The target is a RelE/ParE family toxin from a type II toxin-antitoxin system in Pseudomonadota, possibly just one domain of the protein. The site spans helices, strands and the loops beside them, mixing aromatic and charged side chains. The binder is an antibody Fv. Every structure and every change in binding described here comes from computation, and none has been measured.

Target sequence: MDSRNGSVCRYSPQAFVNQPQFHPKARAEFENSALFYDGKFPGLGLEFAAEVKTAVAFAYSHPEAGAPVAEDFRRVIVRRFPYWVVYRSQGARIYIIAVAHQRRKPNYWNDRT

Starting design: VH: EVQLQQSGAELVKPGASVKLSCKASGYTFDEGFVYWVKQRPGQGPEWIGEILPGIDTKKFNEKFKSKATLTVDKSSSTAYIQLSSLTSEDSAVYYCSSMTYISGSSSLKEYWGQGTTLTVSS VL: DVVMTQTPKFLLVSAGDRVTITCKASQSILEFLAWYQQKPGQSPKLLIYYASNRATGVPDRFTGSGYGTDFTFTISAVQAEDLAVYFCQQQVRAPYTFGGGTKLEIK

Binder residues carry the prefix H: for the heavy chain or L: for the light chain, and unprefixed residues belong to the target. Numbering is sequential along each chain and follows no antibody scheme.

In the starting model, the heavy chain lies against Thr54, Phe58, His62 and the stretch from Arg75 to Arg79. The light chain covers Tyr37, Phe41, Leu44 and the loop from Arg80 to Pro82. Each trial is made from the current lead and compared with it, beginning with the starting design.

## Trial 1: H:50 and L:92

H:Glu50Asp with L:Val92Ile is predicted to weaken binding greatly. In the lead, H:Glu50 in CDR-H2 forms a salt bridge with Arg79, despite lying near the like charge of Glu51. L:Val92 in CDR-L3 rests against Phe41 and Leu44, and its backbone hydrogen-bonds to Arg80.

The variant cannot be placed reliably on the target, so its contacts are unknown. The shorter aspartate may fall short of Arg79, or isoleucine may crowd a snug spot. Both changes are chemically conservative, yet the pair is dropped.

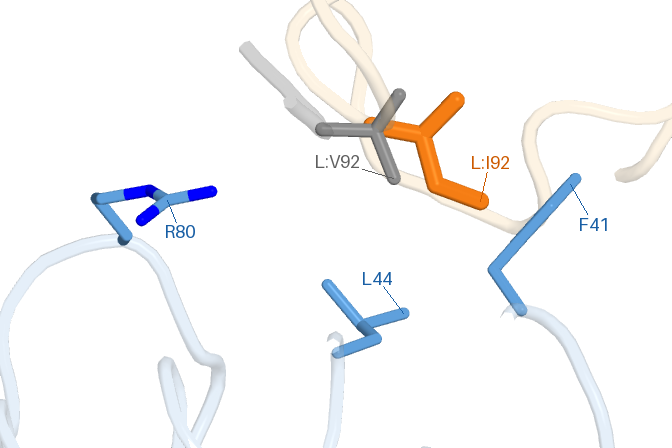
L:Val92Ile near Phe41, Leu44 and Arg80, with the old side chain in gray, the new one in orange and target residues in blue. Throughout, dashed lines are the polar contacts of just the one model drawn; the text goes by what most predictions agree on, which may be fewer bonds.

## Trial 2: H:59 and H:104

Together, H:Lys59Asp and H:Gly104Phe are predicted to weaken binding sharply. H:Lys59 pairs with Glu47 while sitting close to Arg80, and H:Gly104 in CDR-H3 makes a backbone hydrogen bond with Ala65.

Again no dependable binding mode emerges. Aspartate could suit Arg80, but it would turn the attraction to Glu47 into repulsion. Phenylalanine adds bulk and restricts the backbone where the loop approaches the target closely. Either could be responsible, and the starting design remains the lead.

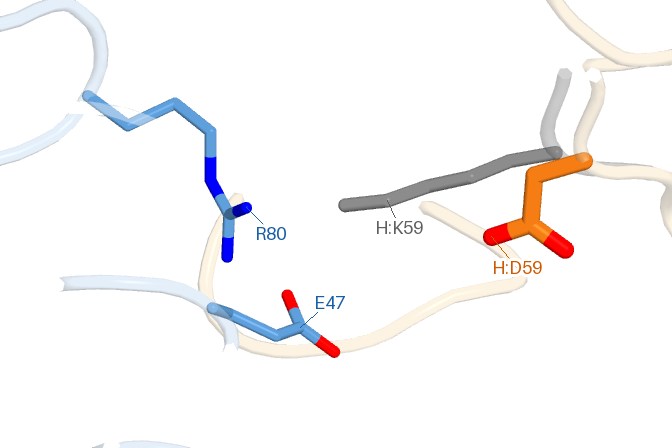
H:Lys59Asp with Glu47 and Arg80, the variant overlaid on the earlier pose.

## Trial 3: H:106 and L:31

The combination of H:Ser106Ala and L:Glu31Leu is predicted to weaken binding. H:Ser106 hydrogen-bonds to Arg75, lies against Trp84 and pairs its backbone with that of Ile77. L:Glu31 in CDR-L1 only grazes Pro82.

Alanine removes a hydroxyl and offers no extra surface in return, while leucine puts a hydrophobic group in a probably exposed position. The variant's placement is too uncertain to test either explanation, and neither substitution is kept.

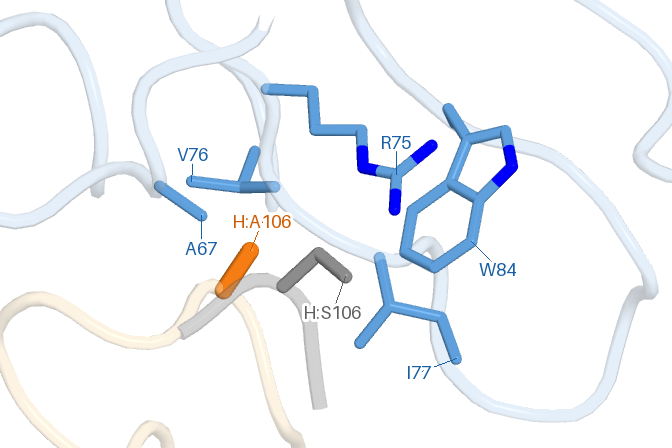
H:Ser106Ala with Ala67, Arg75, Val76, Ile77 and Trp84.

## Trial 4: H:55 and L:32

H:Ile55Pro plus L:Phe32Lys is predicted to weaken binding by a wide margin. H:Ile55 in CDR-H2 makes only glancing contact with Thr54 and Ala57, whereas L:Phe32 nestles among Tyr37, Arg80, Phe81 and Pro82.

The model finds no trustworthy arrangement for the variant. Lysine would replace a ring in a largely aromatic patch with a positive charge near Arg80, a plausible penalty. Proline could also distort CDR-H2. The lead is unchanged.

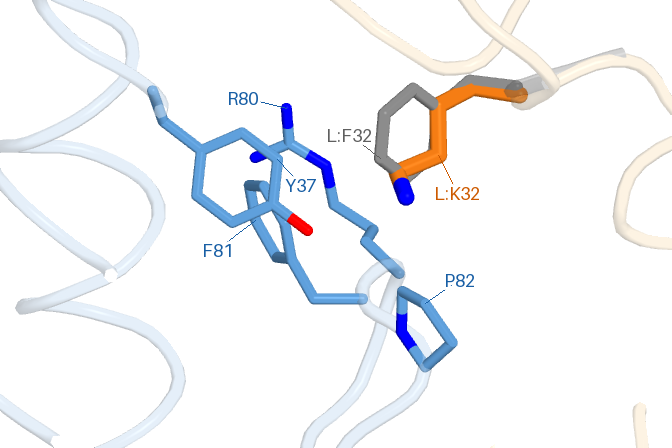
L:Phe32Lys with Tyr37, Arg80, Phe81 and Pro82, the variant overlaid on the earlier pose.

## Trial 5: H:55 and L:32

Pairing H:Ile55Phe with L:Phe32Arg is predicted to weaken binding severely, and the pair is discarded. The same contacts are at stake as in trial 4, and the new ones are likewise unresolved.

Arginine can stack on aromatic rings, but it still brings positive charge toward Arg80. Both trials exchange L:Phe32 for a cation, which makes that change the natural suspect. Both also remove H:Ile55, however, so the case is not settled.

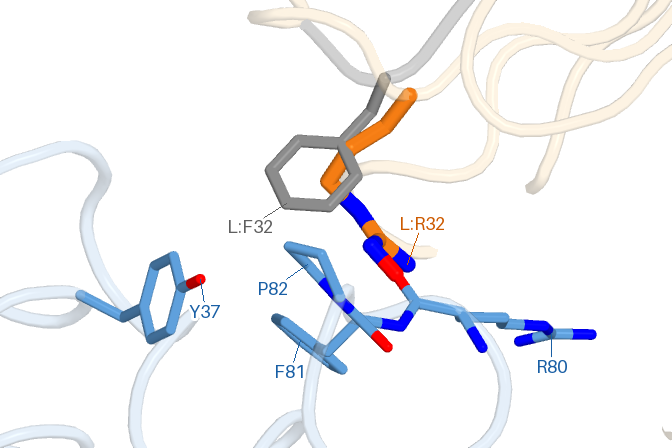
L:Phe32Arg with Tyr37, Arg80, Phe81 and Pro82.

## Trial 6: H:31 and H:106

H:Glu31Phe with H:Ser106Met is predicted to strengthen binding, and this variant becomes the current lead. H:Glu31 in CDR-H1 lies against Phe58 and His62. Phenylalanine keeps both contacts and adds Ala65, and a ring plausibly suits this mostly nonpolar surface better than a carboxylate.

H:Met106 gives up the serine's hydrogen bonds and only brushes Trp84 and Gln102. H:Tyr101 loses its hydrogen bond to the Ile77 backbone, H:Leu108 loses contact with Ile77, and L:Leu30 gains Phe41. The contacts point toward H:31 as the source of the gain, though it is not tested alone. The serine's bond to Arg75 appears dispensable, so its loss is an incomplete explanation for trial 3.

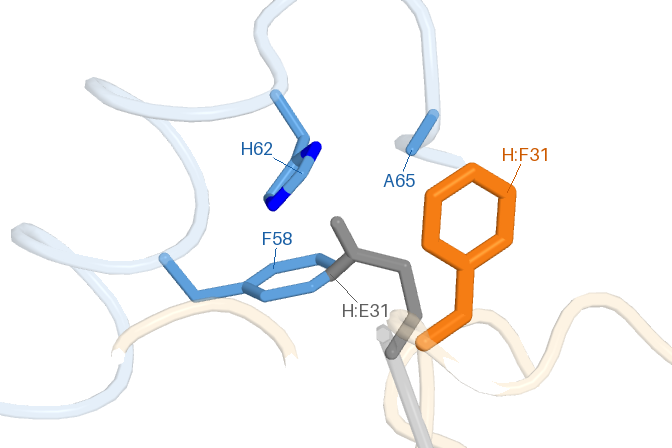
H:Glu31Phe with Phe58, His62 and Ala65, the old binder overlaid on the new pose.

## Trial 7: H:35 and H:103

With H:Tyr35Ala and H:Ser103Leu, predicted binding stays about the same. Alanine gives up the tyrosine's light contact with Arg79. Leucine settles against Phe58 and His62, where the serine only skimmed Ile77 and Trp84.

H:Tyr101 also recovers its bond to Ile77 and meets Val76, and H:Met106 reaches Ala67, while L:Leu30 loses Phe41. Gains and losses may cancel, or both substitutions may matter little. Neither is carried forward.

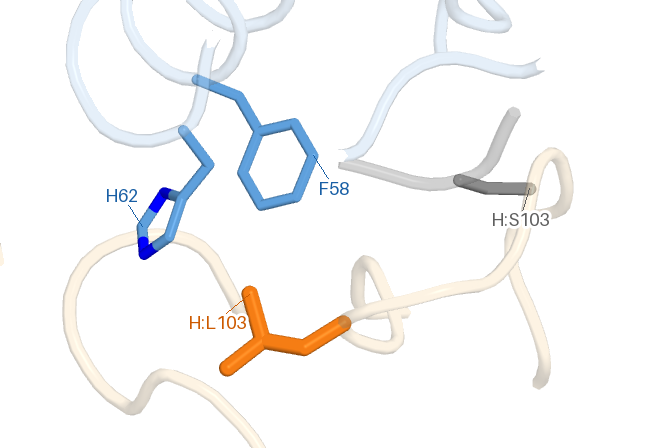
H:Ser103Leu with Phe58 and His62, the old binder overlaid on the new pose.

## Trial 8: H:30 and H:102

H:Asp30Val and H:Ile102Pro together are predicted to weaken binding greatly. In the lead, H:Asp30 touches His62 and H:Ile102 touches Ala65. Neither replacement keeps a consistent contact with the target.

H:Tyr101 also loses Ala55, and new contacts from H:Met106 to Ala67 and H:Leu108 to Ile77 do not compensate. Proline may reshape CDR-H3, which could explain so large a cost, but its effect cannot be separated from the valine's. The lead stands.

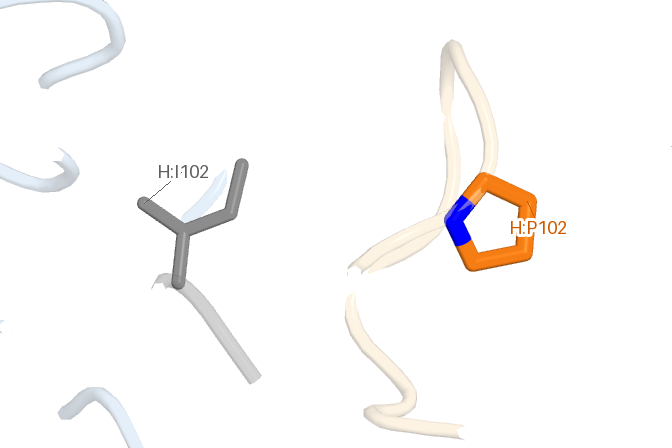
H:Ile102Pro, with the old binder overlaid on the new pose and no target residue near enough to draw.

## Trial 9: H:33

On its own, H:Phe33Trp is predicted to strengthen binding, giving a new lead. In the previous lead, this CDR-H1 phenylalanine rests against Arg79. Tryptophan keeps that contact and also reaches Thr54. Its broader ring probably fills the space between them better and offers a good face for the arginine's positive charge.

Nearby, H:Tyr101 trades Ala55 for Val76 and regains its hydrogen bond to Ile77, and H:Met106 meets Ala65. L:Arg93 loses contact with Phe41. Because only one residue changes, the net gain belongs to the tryptophan.

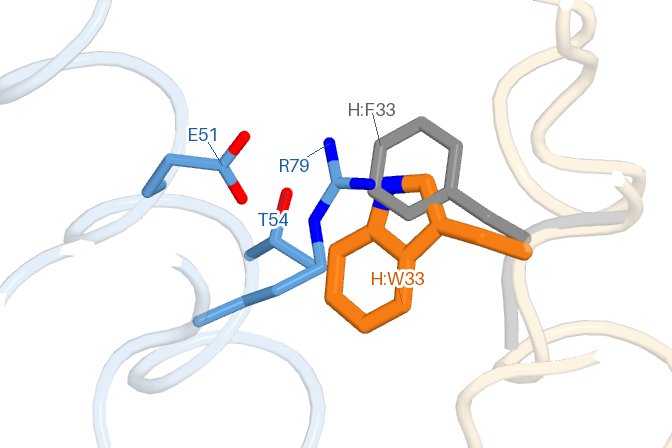
H:Phe33Trp with Glu51, Thr54 and Arg79, the old binder overlaid on the new pose.

## Trial 10: H:106

H:Met106His leaves predicted binding essentially unchanged. In the current lead, methionine lies among Phe58, Ala65, Gly66 and Val76, with a backbone hydrogen bond to Ile77. Histidine instead leans on Ala67 and Arg75. H:Tyr101 loses Val76, and L:Arg93 regains Phe41.

Two different sets of contacts give a similar result, suggesting that this position has room for alternatives. Methionine stays.

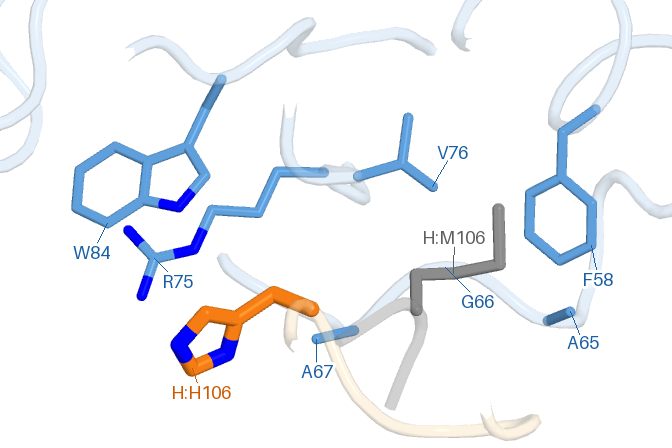
H:Met106His with Phe58, Ala65, Gly66, Ala67, Arg75, Val76 and Trp84.

## Trial 11: H:50 and H:105

H:Glu50Leu combined with H:Ser105Thr is predicted to weaken binding drastically. Leucine cannot form the glutamate's salt bridge with Arg79. H:Ser105 has only faint contacts with Ala65, Ala67 and Arg75, although a branched threonine could disturb its loop.

The variant has no reliable bound geometry and is set aside. As in trial 1, a large loss accompanies replacing H:Glu50. This suggests that both its charge and its reach matter, though each trial includes a second change.

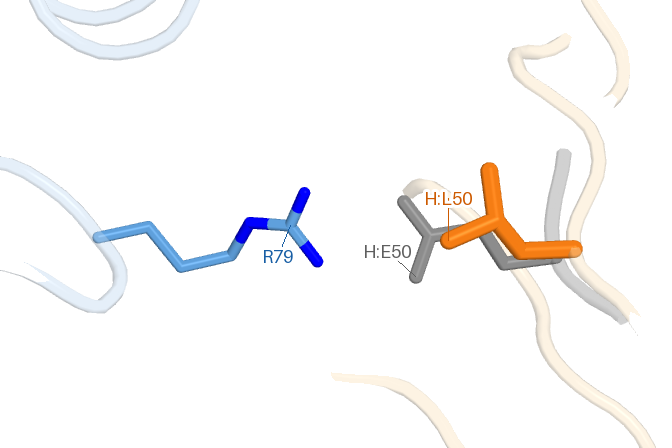
H:Glu50Leu with Arg79, the variant overlaid on the earlier pose.

## Trial 12: L:28

L:Ser28Pro makes no appreciable difference to predicted binding. The serine, in CDR-L1, just reaches Phe41, and proline has no lasting target contact. L:Leu30 shifts from Phe41 to Tyr37, while L:Arg93 picks up Phe41.

This position at the rim seems to contribute little and to tolerate a stiffer backbone. The lead keeps its serine.

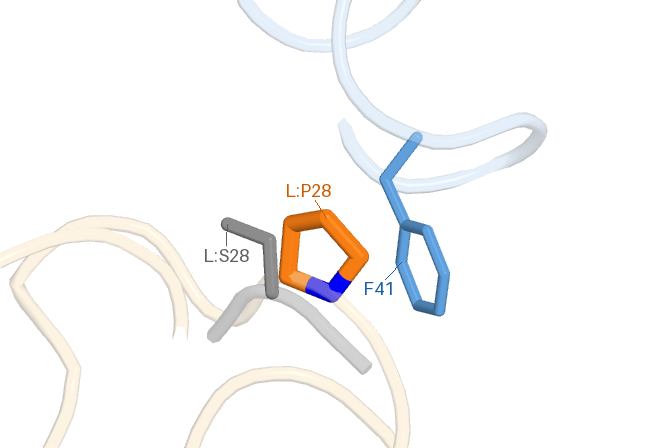
L:Ser28Pro with Phe41.

## Trial 13: H:33 and H:108

H:Trp33Glu alongside H:Leu108Phe is predicted to weaken binding. Glutamate forms a salt bridge with Arg79 but gives up the tryptophan's packing against that residue and Thr54. H:Leu108 lies against Ile77 and Arg79, whereas the phenylalanine holds no stable contact.

H:Tyr35 also loses the hydrogen bond it makes to Arg79 in this lead, H:Tyr101 loses Val76, and H:Met106 loses Ala65. Arg79 already has an acidic partner in H:Glu50, so another may be worth less than the lost packing. The blame cannot be divided, and both substitutions are dropped.

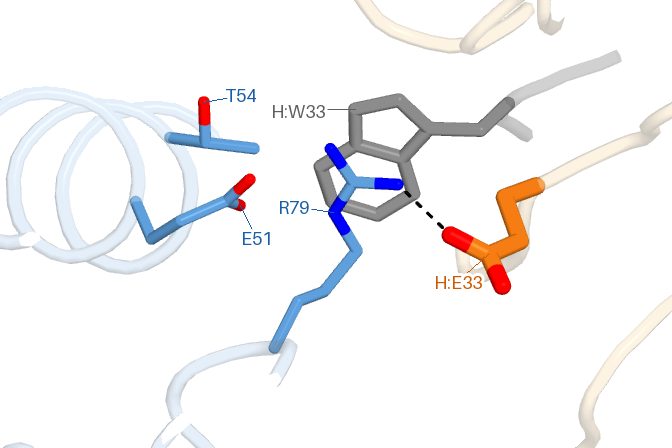
H:Trp33Glu with Glu51, Thr54 and Arg79.

## Trial 14: H:31 and H:54

H:Phe31Trp with H:Gly54Tyr is predicted to strengthen binding, and both are kept. H:Phe31 contacts Ala57, Phe58, Ser61 and His62, and tryptophan retains all but Ser61. In CDR-H2, tyrosine lightly touches Ala57, where glycine made no regular contact.

The larger rings may cover this helix more fully, but the contacts do not clearly explain the gain or show which substitution supplies it.

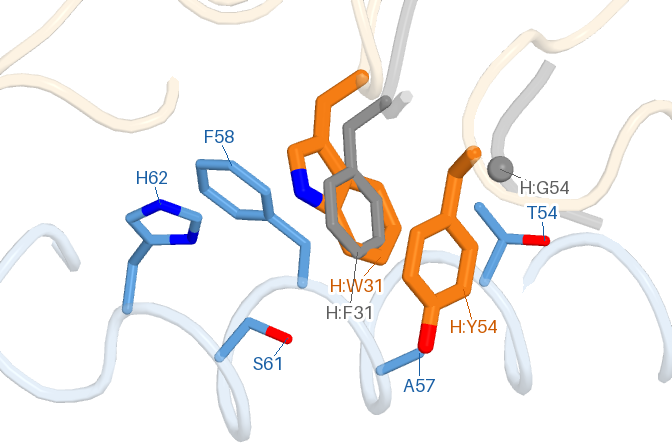
H:Phe31Trp and H:Gly54Tyr with Thr54, Ala57, Phe58, Ser61 and His62.

## The resulting design

The trial 14 variant is the best overall. Relative to the start, it carries H:Glu31Trp, H:Phe33Trp, H:Gly54Tyr and H:Ser106Met, with an unchanged light chain. It is predicted to bind far more strongly, and its interface is modelled with confidence.

Final design: VH: EVQLQQSGAELVKPGASVKLSCKASGYTFDWGWVYWVKQRPGQGPEWIGEILPYIDTKKFNEKFKSKATLTVDKSSSTAYIQLSSLTSEDSAVYYCSSMTYISGSMSLKEYWGQGTTLTVSS VL: DVVMTQTPKFLLVSAGDRVTITCKASQSILEFLAWYQQKPGQSPKLLIYYASNRATGVPDRFTGSGYGTDFTFTISAVQAEDLAVYFCQQQVRAPYTFGGGTKLEIK

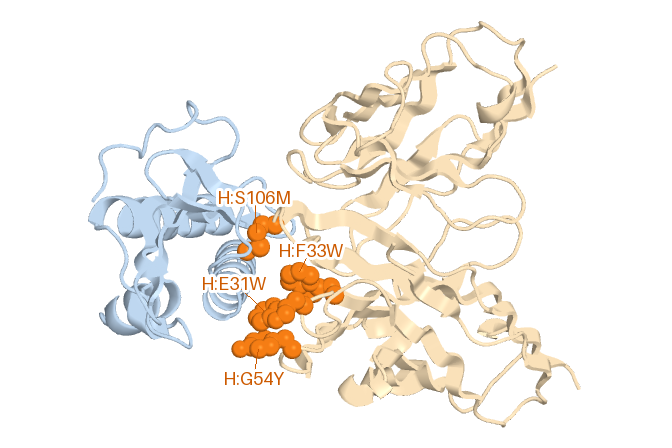
The whole final complex, with the target in pale blue, the binder in pale orange and side chains that differ from the start as orange spheres.

## What the target wants from a binder

The predictions favor large aromatic side chains in CDR-H1. Tryptophan at H:33, against Thr54 and Arg79, has the most direct support. An aromatic at H:31, over Ala57, Phe58 and His62, features in the other gains, always with a partner substitution.

They also favor keeping the charge pairs of H:Glu50 with Arg79 and H:Lys59 with Glu47. Around Arg79, the final model adds a hydrogen bond from H:Tyr35 and nonpolar contact from H:Met99 and H:Leu108. H:Tyr101 lies along Phe58, Val76 and Ile77, while H:106 accepts methionine or histidine.

On the light chain, the modelled interface uses hydrophobic L:Leu30, L:Phe32 and L:Val92 around Tyr37, Phe41 and Leu44. L:Tyr50 and L:Tyr96 supply hydrogen bonds to the Arg80 loop.

The changes to avoid, all inferred from paired substitutions, are positive charge at L:32, shortening or neutralizing H:Glu50, reversing the charge at H:59, proline at H:102, bulk at H:104, and trading the ring at H:33 for another salt bridge.